# Designing an antibody Fv against a DNA binding protein

Target, a DNA binding protein: MAKEWTGWDKEEEVYSEQTDDKNKFTVKKCYKGSNPSYVLEPMYMSPTGWKNGTRKVIGVKAFEKILKAVENSLVN

Starting Fv, numbered sequentially along each chain: VH: EVQLVQSGAEVKKPGESLKISCKGSGYTFGKYLIGWVRQMPGKGLEWMGVILVDDSRSRYSPSFQGQVTISADKSISTAYLQWSSLKASDTAMYYCARINVRLLPFFVDIVMDVWGKGTTVTVSS VL: QSVLTQPPSASGTPGQRVTISCSGSSSNIGSWSVYWYQQLPGTAPKLFIYRNNKRLSGVPDRFSGSKSGTSASLAISGLRSEDEADYYCAAFDISQRATVFGTGTKVTVL

Structure prediction before any mutation:
Amino acid sequence: MAKEWTGWDKEEEVYSEQTDDKNKFTVKKCYKGSNPSYVLEPMYMSPTGWKNGTRKVIGVKAFEKILKAVENSLVN
Amino acid sequence: EVQLVQSGAEVKKPGESLKISCKGSGYTFGKYLIGWVRQMPGKGLEWMGVILVDDSRSRYSPSFQGQVTISADKSISTAYLQWSSLKASDTAMYYCARINVRLLPFFVDIVMDVWGKGTTVTVSS
Amino acid sequence: QSVLTQPPSASGTPGQRVTISCSGSSSNIGSWSVYWYQQLPGTAPKLFIYRNNKRLSGVPDRFSGSKSGTSASLAISGLRSEDEADYYCAAFDISQRATVFGTGTKVTVL
């Protein structure tokens, strides 16, 4: 169902959180070729059940650079 | 299992030096930050400072700047807290904790997720 | 410097609900996740609630966290004698670029 919409070769859920009664999200590590990406899949509660919101995608390498910048800011 | 193992209790006199340790196991030590927290007898938790273990850059709370030294030796997965000249007011429990920084598209998460059991430091004449 | 304000104590009889408030500011709780630490007598603090309301593995579901505006709350429903401990809230504070801790609440089971 829904998780086969894209051309990803492999998907691996690495995180999930429900932020309140009507909103949650998952983060998946998705592979296509040699460059994995993180995919954030927000979901919201509708009258007919949970629905997908707008996905966000970031390459794993780009994410690691941003994470490192945040870590650096704690000690600079 | 992720653990931080701290060195044993210390009984010292004013003016003496001291270096206490915090050794990590069960994870890649150099990929995280280590923070130090003081708890004076019967008191709350006080953030002292932090070290980015990968390159040993440290930063201190203004209250502790110049009072202690935070360092690390990545090759043995160990962080240190050090005094050059102890005072009686340094009597306290000292904790190390792993700081986990997580970035998600909608927020940044900065948490002290694993704590050592603490090192008691007693400074008295 | 900045601290999060908690009541110094809270108490209840076994089975009762106890709540612990945690008051901060826009530079910490208002913009950052809240964490709760349990410190059992003679032991180190242990993270048991993260990201406002998430329980770590092994934390009973009678513990619940919440956050609203610049304040947070920890509730213990069905209070048990093993819940006697000091409880600290914590959050990152952007102005200090450091974790700020709550003043601590001693929970007593009567």

All structures and effects described here are computed predictions, and none rests on a binding measurement.

## Trial 1: VH Arg57Thr

The predicted effect of VH Arg57Thr is negative. In the starting design, this CDR-H2 arginine hydrogen-bonds to target Asn72 and Asn76 and rests against Val75, at the end of the target's C-terminal helix. Threonine is probably too short to span these residues, and the mutant cannot be placed reliably on the target.

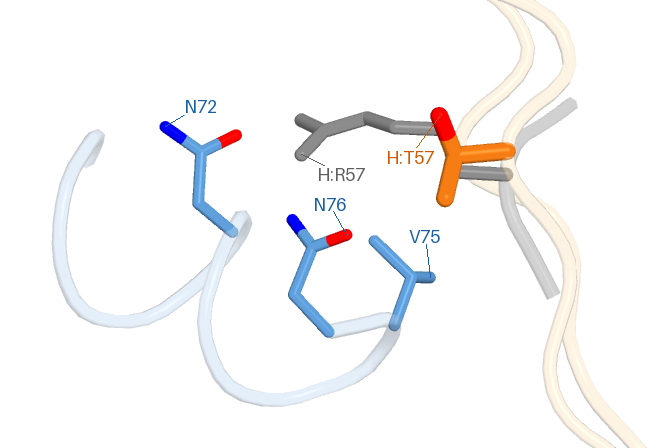
VH Arg57Thr, with the old side chain in gray, the new one in orange, and target Asn72, Val75 and Asn76 in blue. Throughout, dashed lines are the polar contacts of just the one model drawn; a bond that most other predictions lack is treated as absent in the text.

## Trial 2: VH Arg57Glu

VH Arg57Glu is predicted to destabilize the complex severely. No dependable binding mode emerges. Glutamate reverses the charge and cannot donate hydrogen bonds as arginine does to the target asparagines, and either change could be responsible.

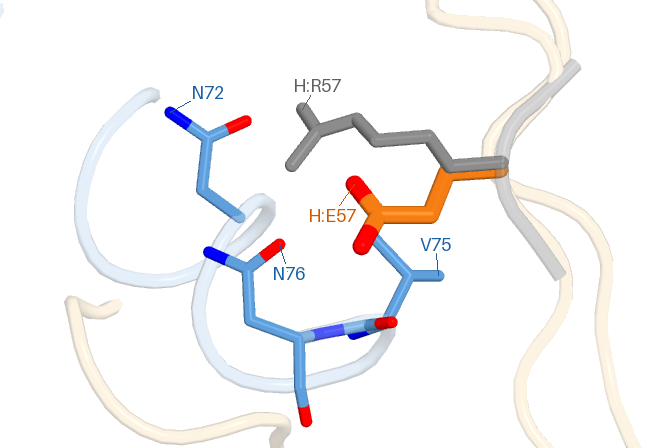
VH Arg57Glu overlaid on the earlier pose, near target Asn72, Val75 and Asn76.

## Trial 3: VH Arg57Trp

For VH Arg57Trp, the predicted effect is strongly negative. The position of the Fv is again uncertain. Tryptophan could in principle cover target Val75, but its rigid ring seems a poor substitute for a flexible chain with a polar tip. The starting design remains the running best.

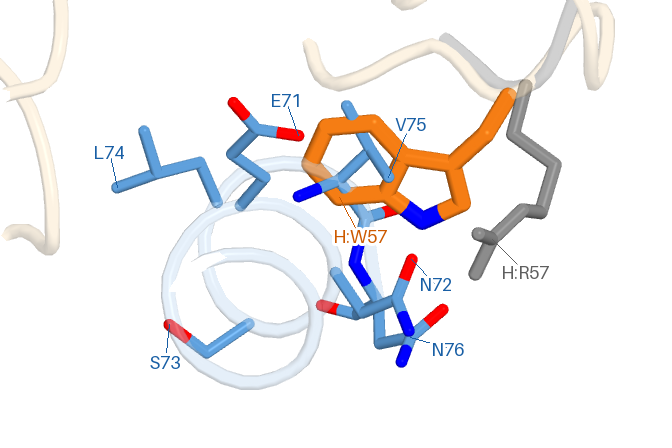
VH Arg57Trp overlaid on the earlier pose, beside target Glu71 through Asn76.

## Trial 4: VL Ser31Arg

VL Ser31Arg leaves predicted stability essentially unchanged. Neither side chain makes a persistent target contact from this CDR-L1 position, so the added charge apparently finds no partner. The mutation is not kept.

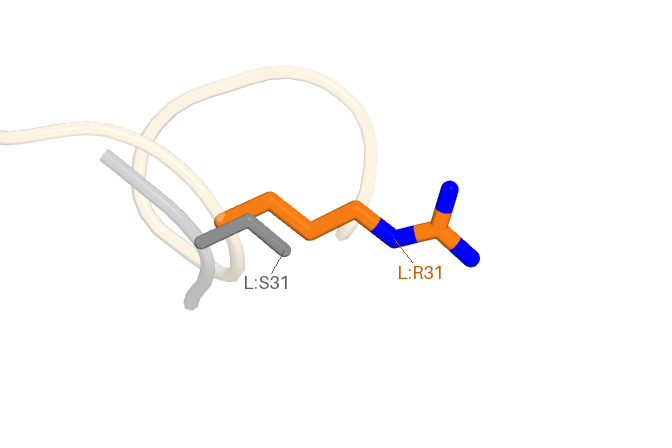
VL Ser31Arg, with no target residue near enough to show.

## Trial 5: VH Leu33Asp

A large destabilization is predicted for VH Leu33Asp. The CDR-H1 leucine lies against Glu71 and Leu74 of the target helix, whereas the mutant has no well-defined pose. Aspartate would remove a nonpolar surface and bring a negative charge close to Glu71, both plausible penalties.

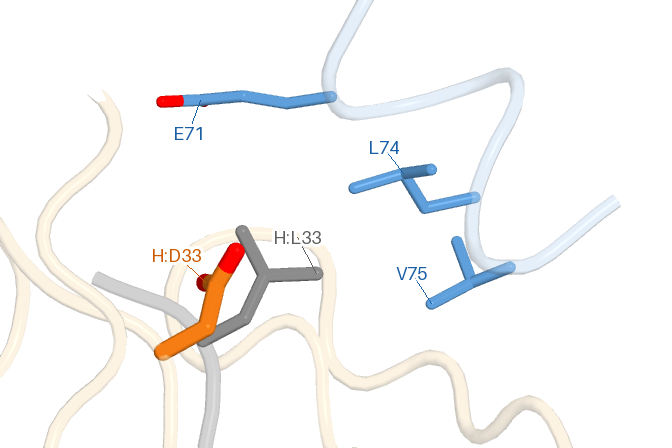
VH Leu33Asp overlaid on the earlier pose, near target Glu71, Leu74 and Val75.

## Trial 6: VH Ile110Leu

VH Ile110Leu has a negative predicted effect. The CDR-H3 isoleucine contacts target Leu74, but with leucine the complex is not modelled with confidence. Because the two residues are isomers, the position of the branch probably matters, either for packing or for loop shape.

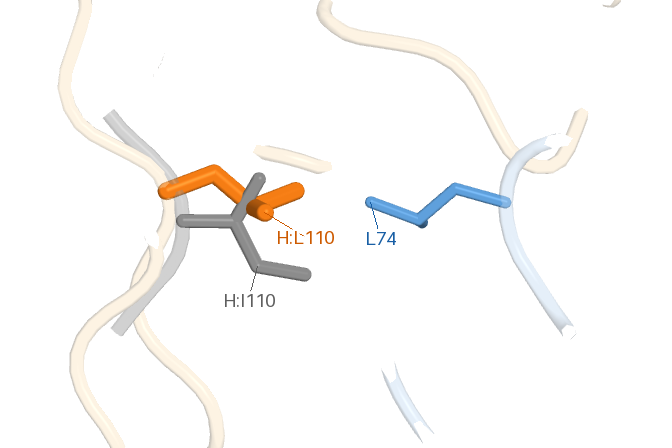
VH Ile110Leu overlaid on the earlier pose, next to target Leu74.

## Trial 7: VH Phe106Thr

The predicted effect of VH Phe106Thr is roughly neutral. This CDR-H3 phenylalanine touches Leu40 on a target strand, and threonine makes no lasting contact. At this stage the ring appears to contribute little, but replacing it brings no gain, so phenylalanine stays.

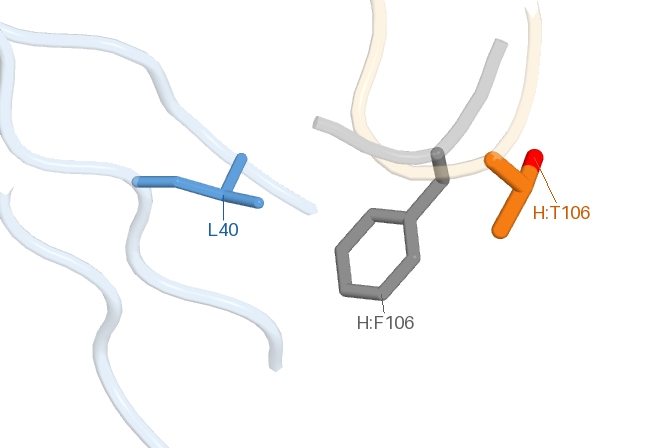
VH Phe106Thr near target Leu40.

## Trial 8: VH Leu52Asn

VH Leu52Asn is predicted to stabilize the complex. Like leucine, the CDR-H2 asparagine sits against target Val75, so the differences lie elsewhere. VH Val50 now also meets Val75, VH Arg102 forms a salt bridge with target Glu71, and VH Pro105 reaches target Tyr38. Meanwhile, VH Asp54 loses its salt bridge to target Lys68, and VH Leu103 leaves target Phe63 and Ile66.

The smaller, polar side chain may let the loops settle more favorably, although no single contact can be credited. This variant becomes the running best.

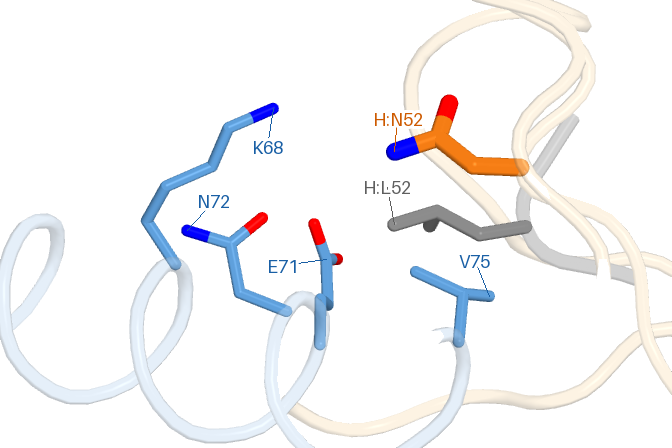
VH Leu52Asn with target Lys68, Glu71, Asn72 and Val75.

## Trial 9: VL Ser33Gly

The predicted effect of VL Ser33Gly is strongly negative. The CDR-L1 serine has no consistent target contact, yet the mutant lacks a reliable pose. Contacts do not explain this, though glycine may loosen a loop that supports the binding site.

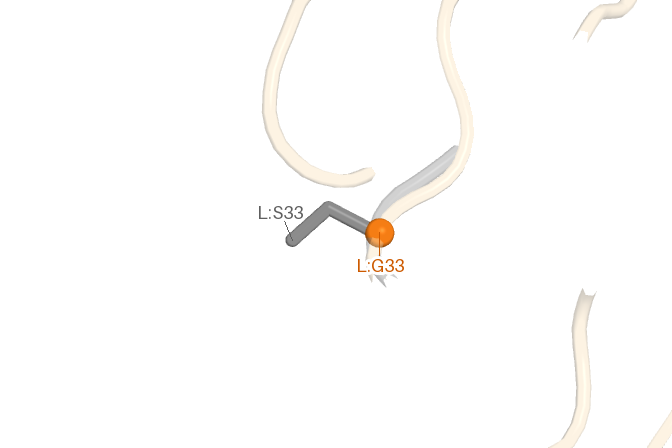
VL Ser33Gly overlaid on the earlier pose, with no target residue in drawing range.

## Trial 10: VH Leu104Ile

With VH Leu104Ile, the complex is predicted to be greatly stabilized. Both side chains lie against Tyr15 on a target strand, and VH Phe107 gains a contact with target Leu40. That seems a modest change for so large an effect. Isoleucine branches next to the backbone and may hold CDR-H3 in a shape that suits the strands. The running best is now VH Leu52Asn/Leu104Ile.

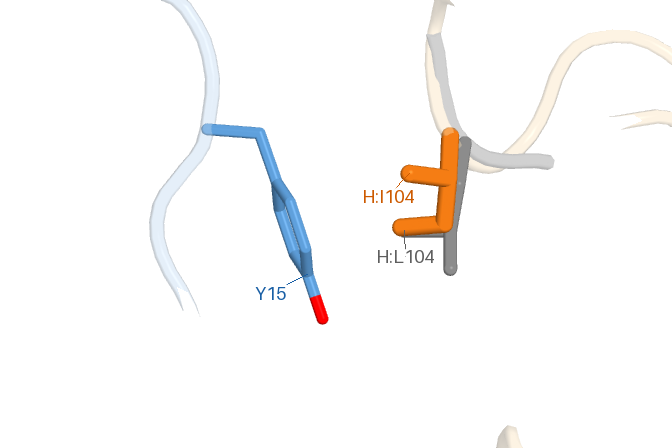
VH Leu104Ile beside target Tyr15.

## Trial 11: VH Ile104Gly

VH Ile104Gly is predicted to destabilize the complex sharply. Glycine removes the side chain that covers target Tyr15, and the model no longer settles on a convincing pose. Lost packing and added flexibility are both likely causes, consistent with the advantage of isoleucine over leucine.

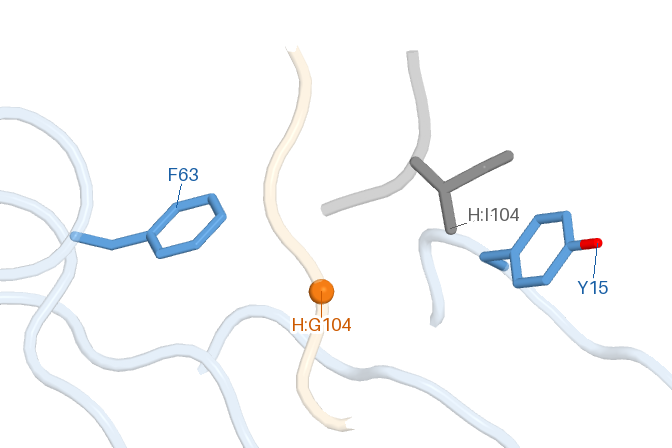
VH Ile104Gly overlaid on the earlier pose, near target Tyr15 and Phe63.

## Trial 12: VH Phe106Ala

VH Phe106Ala has a large negative predicted effect. In the running best, the ring now nestles among target Val27, Tyr38, Leu40, Lys56, Val57 and Ile58, whereas alanine only grazes Leu40. VH Leu103 gains contacts on the target helix, but VH Arg102 loses a salt bridge to target Glu64, and VH Leu33 and Arg59 give up some packing.

Threonine was tolerated in trial 7, when the ring touched only Leu40. The cost of removing it therefore seems to depend on how well the rest of the Fv seats it.

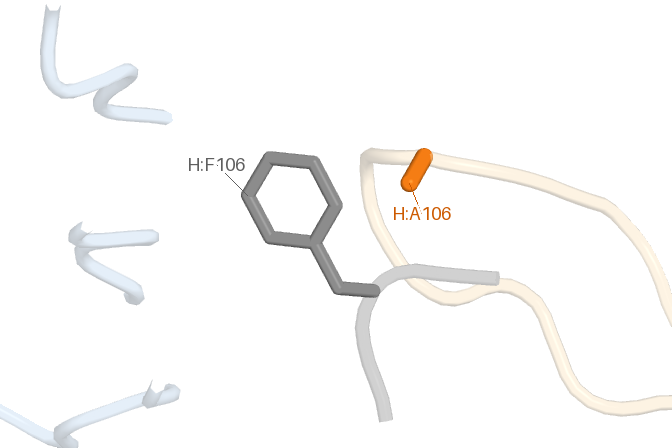
VH Phe106Ala, with the earlier binder overlaid on the new pose and no target residue close enough to show.

## Trial 13: VH Arg57Lys

Marked destabilization is predicted for VH Arg57Lys. Lysine keeps the positive charge and the contact with target Val75, but loses the hydrogen bonds to Asn72 and Asn76. Elsewhere, VH Val101 gains target Val70 and VH Leu33 slips off Val75. Together with trials 1 to 3, this suggests that the site needs the reach and forked hydrogen-bonding group of arginine.

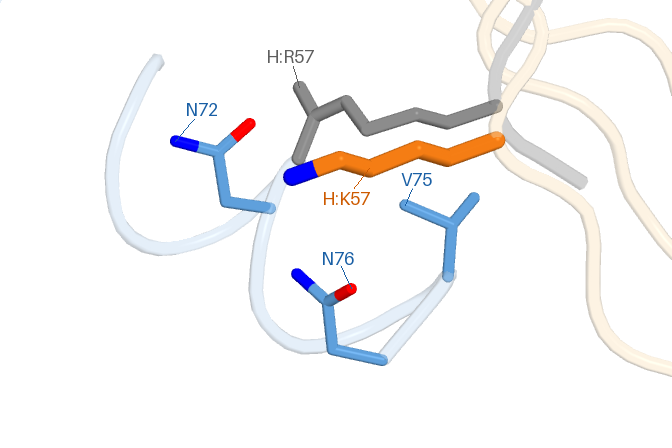
VH Arg57Lys with target Asn72, Val75 and Asn76.

## Trial 14: VH Tyr32Asn

For VH Tyr32Asn, the predicted effect is negative and large. Neither residue holds a steady target contact from this CDR-H1 position. However, VH Leu33 loses target Val75, VH Arg59 loses its packing on target Leu74, and the salt bridge from VH Arg102 to target Glu64 breaks. New helix contacts from VH Val101 and Leu103 evidently do not compensate. The tyrosine may act indirectly, by bracing the loops.

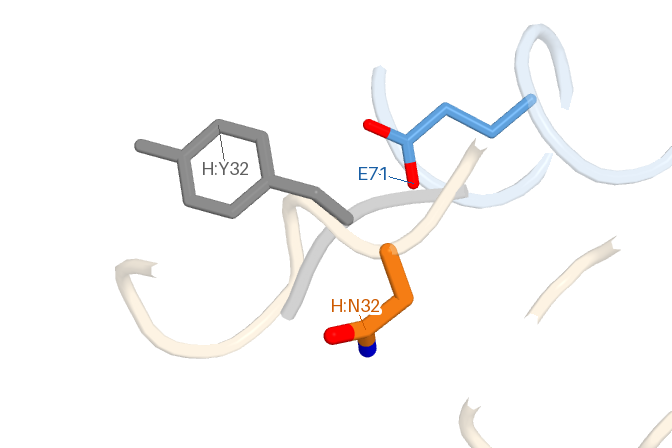
VH Tyr32Asn near target Glu71.

## Trial 15: VH Phe106Leu

VH Phe106Leu is predicted to destabilize the complex substantially. Leucine retains target Val27, Tyr38 and Leu40 and adds Phe63, but no longer reaches Lys56, Val57 or Ile58. Its neighbors also shift: VH Pro105 trades target Tyr38 for Tyr15, VH Arg102 hydrogen-bonds to Tyr38, and VH Phe107 leaves Leu40. In this background, a smaller aliphatic group apparently cannot fill the space that the flat ring occupies.

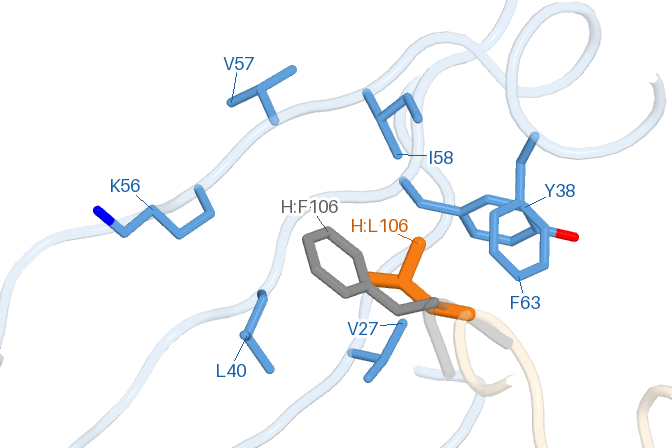
VH Phe106Leu among target Val27, Tyr38, Leu40, Lys56, Val57, Ile58 and Phe63.

## Trial 16: VH Lys31Arg

The predicted effect of VH Lys31Arg is negative. Both side chains only brush target Glu71 from CDR-H1, so the contacts offer no explanation. Lysine is retained.

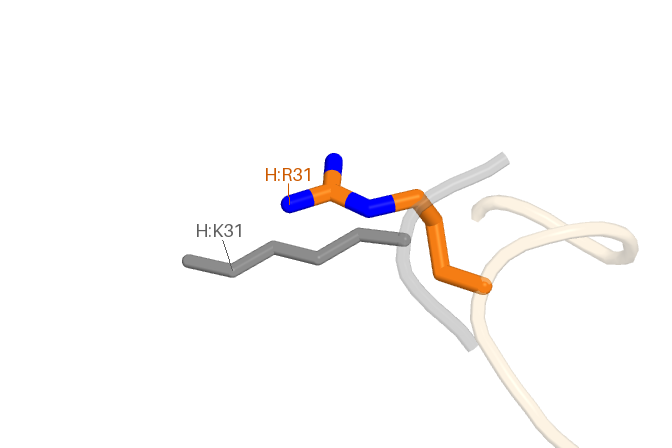
VH Lys31Arg, with no target residue near enough to be drawn.

## The final design

The best design overall is VH Leu52Asn/Leu104Ile. It is predicted to form a much more stable complex than the starting Fv, and its interface is modelled with moderate confidence.

Final sequence: VH: EVQLVQSGAEVKKPGESLKISCKGSGYTFGKYLIGWVRQMPGKGLEWMGVINVDDSRSRYSPSFQGQVTISADKSISTAYLQWSSLKASDTAMYYCARINVRLIPFFVDIVMDVWGKGTTVTVSS VL: QSVLTQPPSASGTPGQRVTISCSGSSSNIGSWSVYWYQQLPGTAPKLFIYRNNKRLSGVPDRFSGSKSGTSASLAISGLRSEDEADYYCAAFDISQRATVFGTGTKVTVL

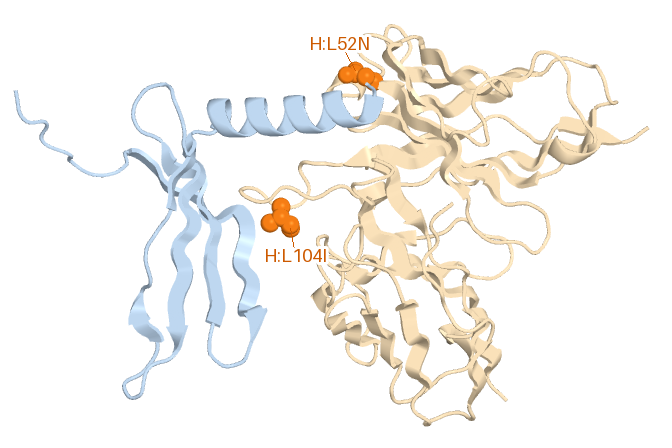
The final complex, with the target in pale blue, the Fv in pale orange and the mutated side chains as orange spheres.

## What the target wants from a binder

On the target's strands, the predictions favor a hydrophobic, well-shaped CDR-H3. Isoleucine at VH 104 covers target Tyr15, and with the loop so seated, phenylalanine at VH 106 fills the site between target Val27, Tyr38, Leu40 and Ile58. VH Pro105 and Phe107 extend this packing.

Along the target's C-terminal helix, they favor nonpolar leucine at VH 33 and isoleucine at VH 110 against target Leu74, asparagine over leucine at VH 52 beside target Val75, and arginine at VH 57 for target Asn72 and Asn76. Other arginines supply modelled polar contacts, though none is tested by mutation. VH Arg102 and VL Arg51 pair with target glutamates, while VH Arg59 and VL Arg97 hydrogen-bond to the target's C-terminal backbone.

The predictions argue against replacing VH Arg57, placing an acid at VH 33, or shrinking VH 104 or a well-seated VH 106. They also favor keeping VH Lys31, VH Tyr32 and VL Ser33, despite their having little or no target contact. Even swaps between similar side chains deserve individual testing, since leucine is predicted to do worse than isoleucine at both VH 104 and VH 110.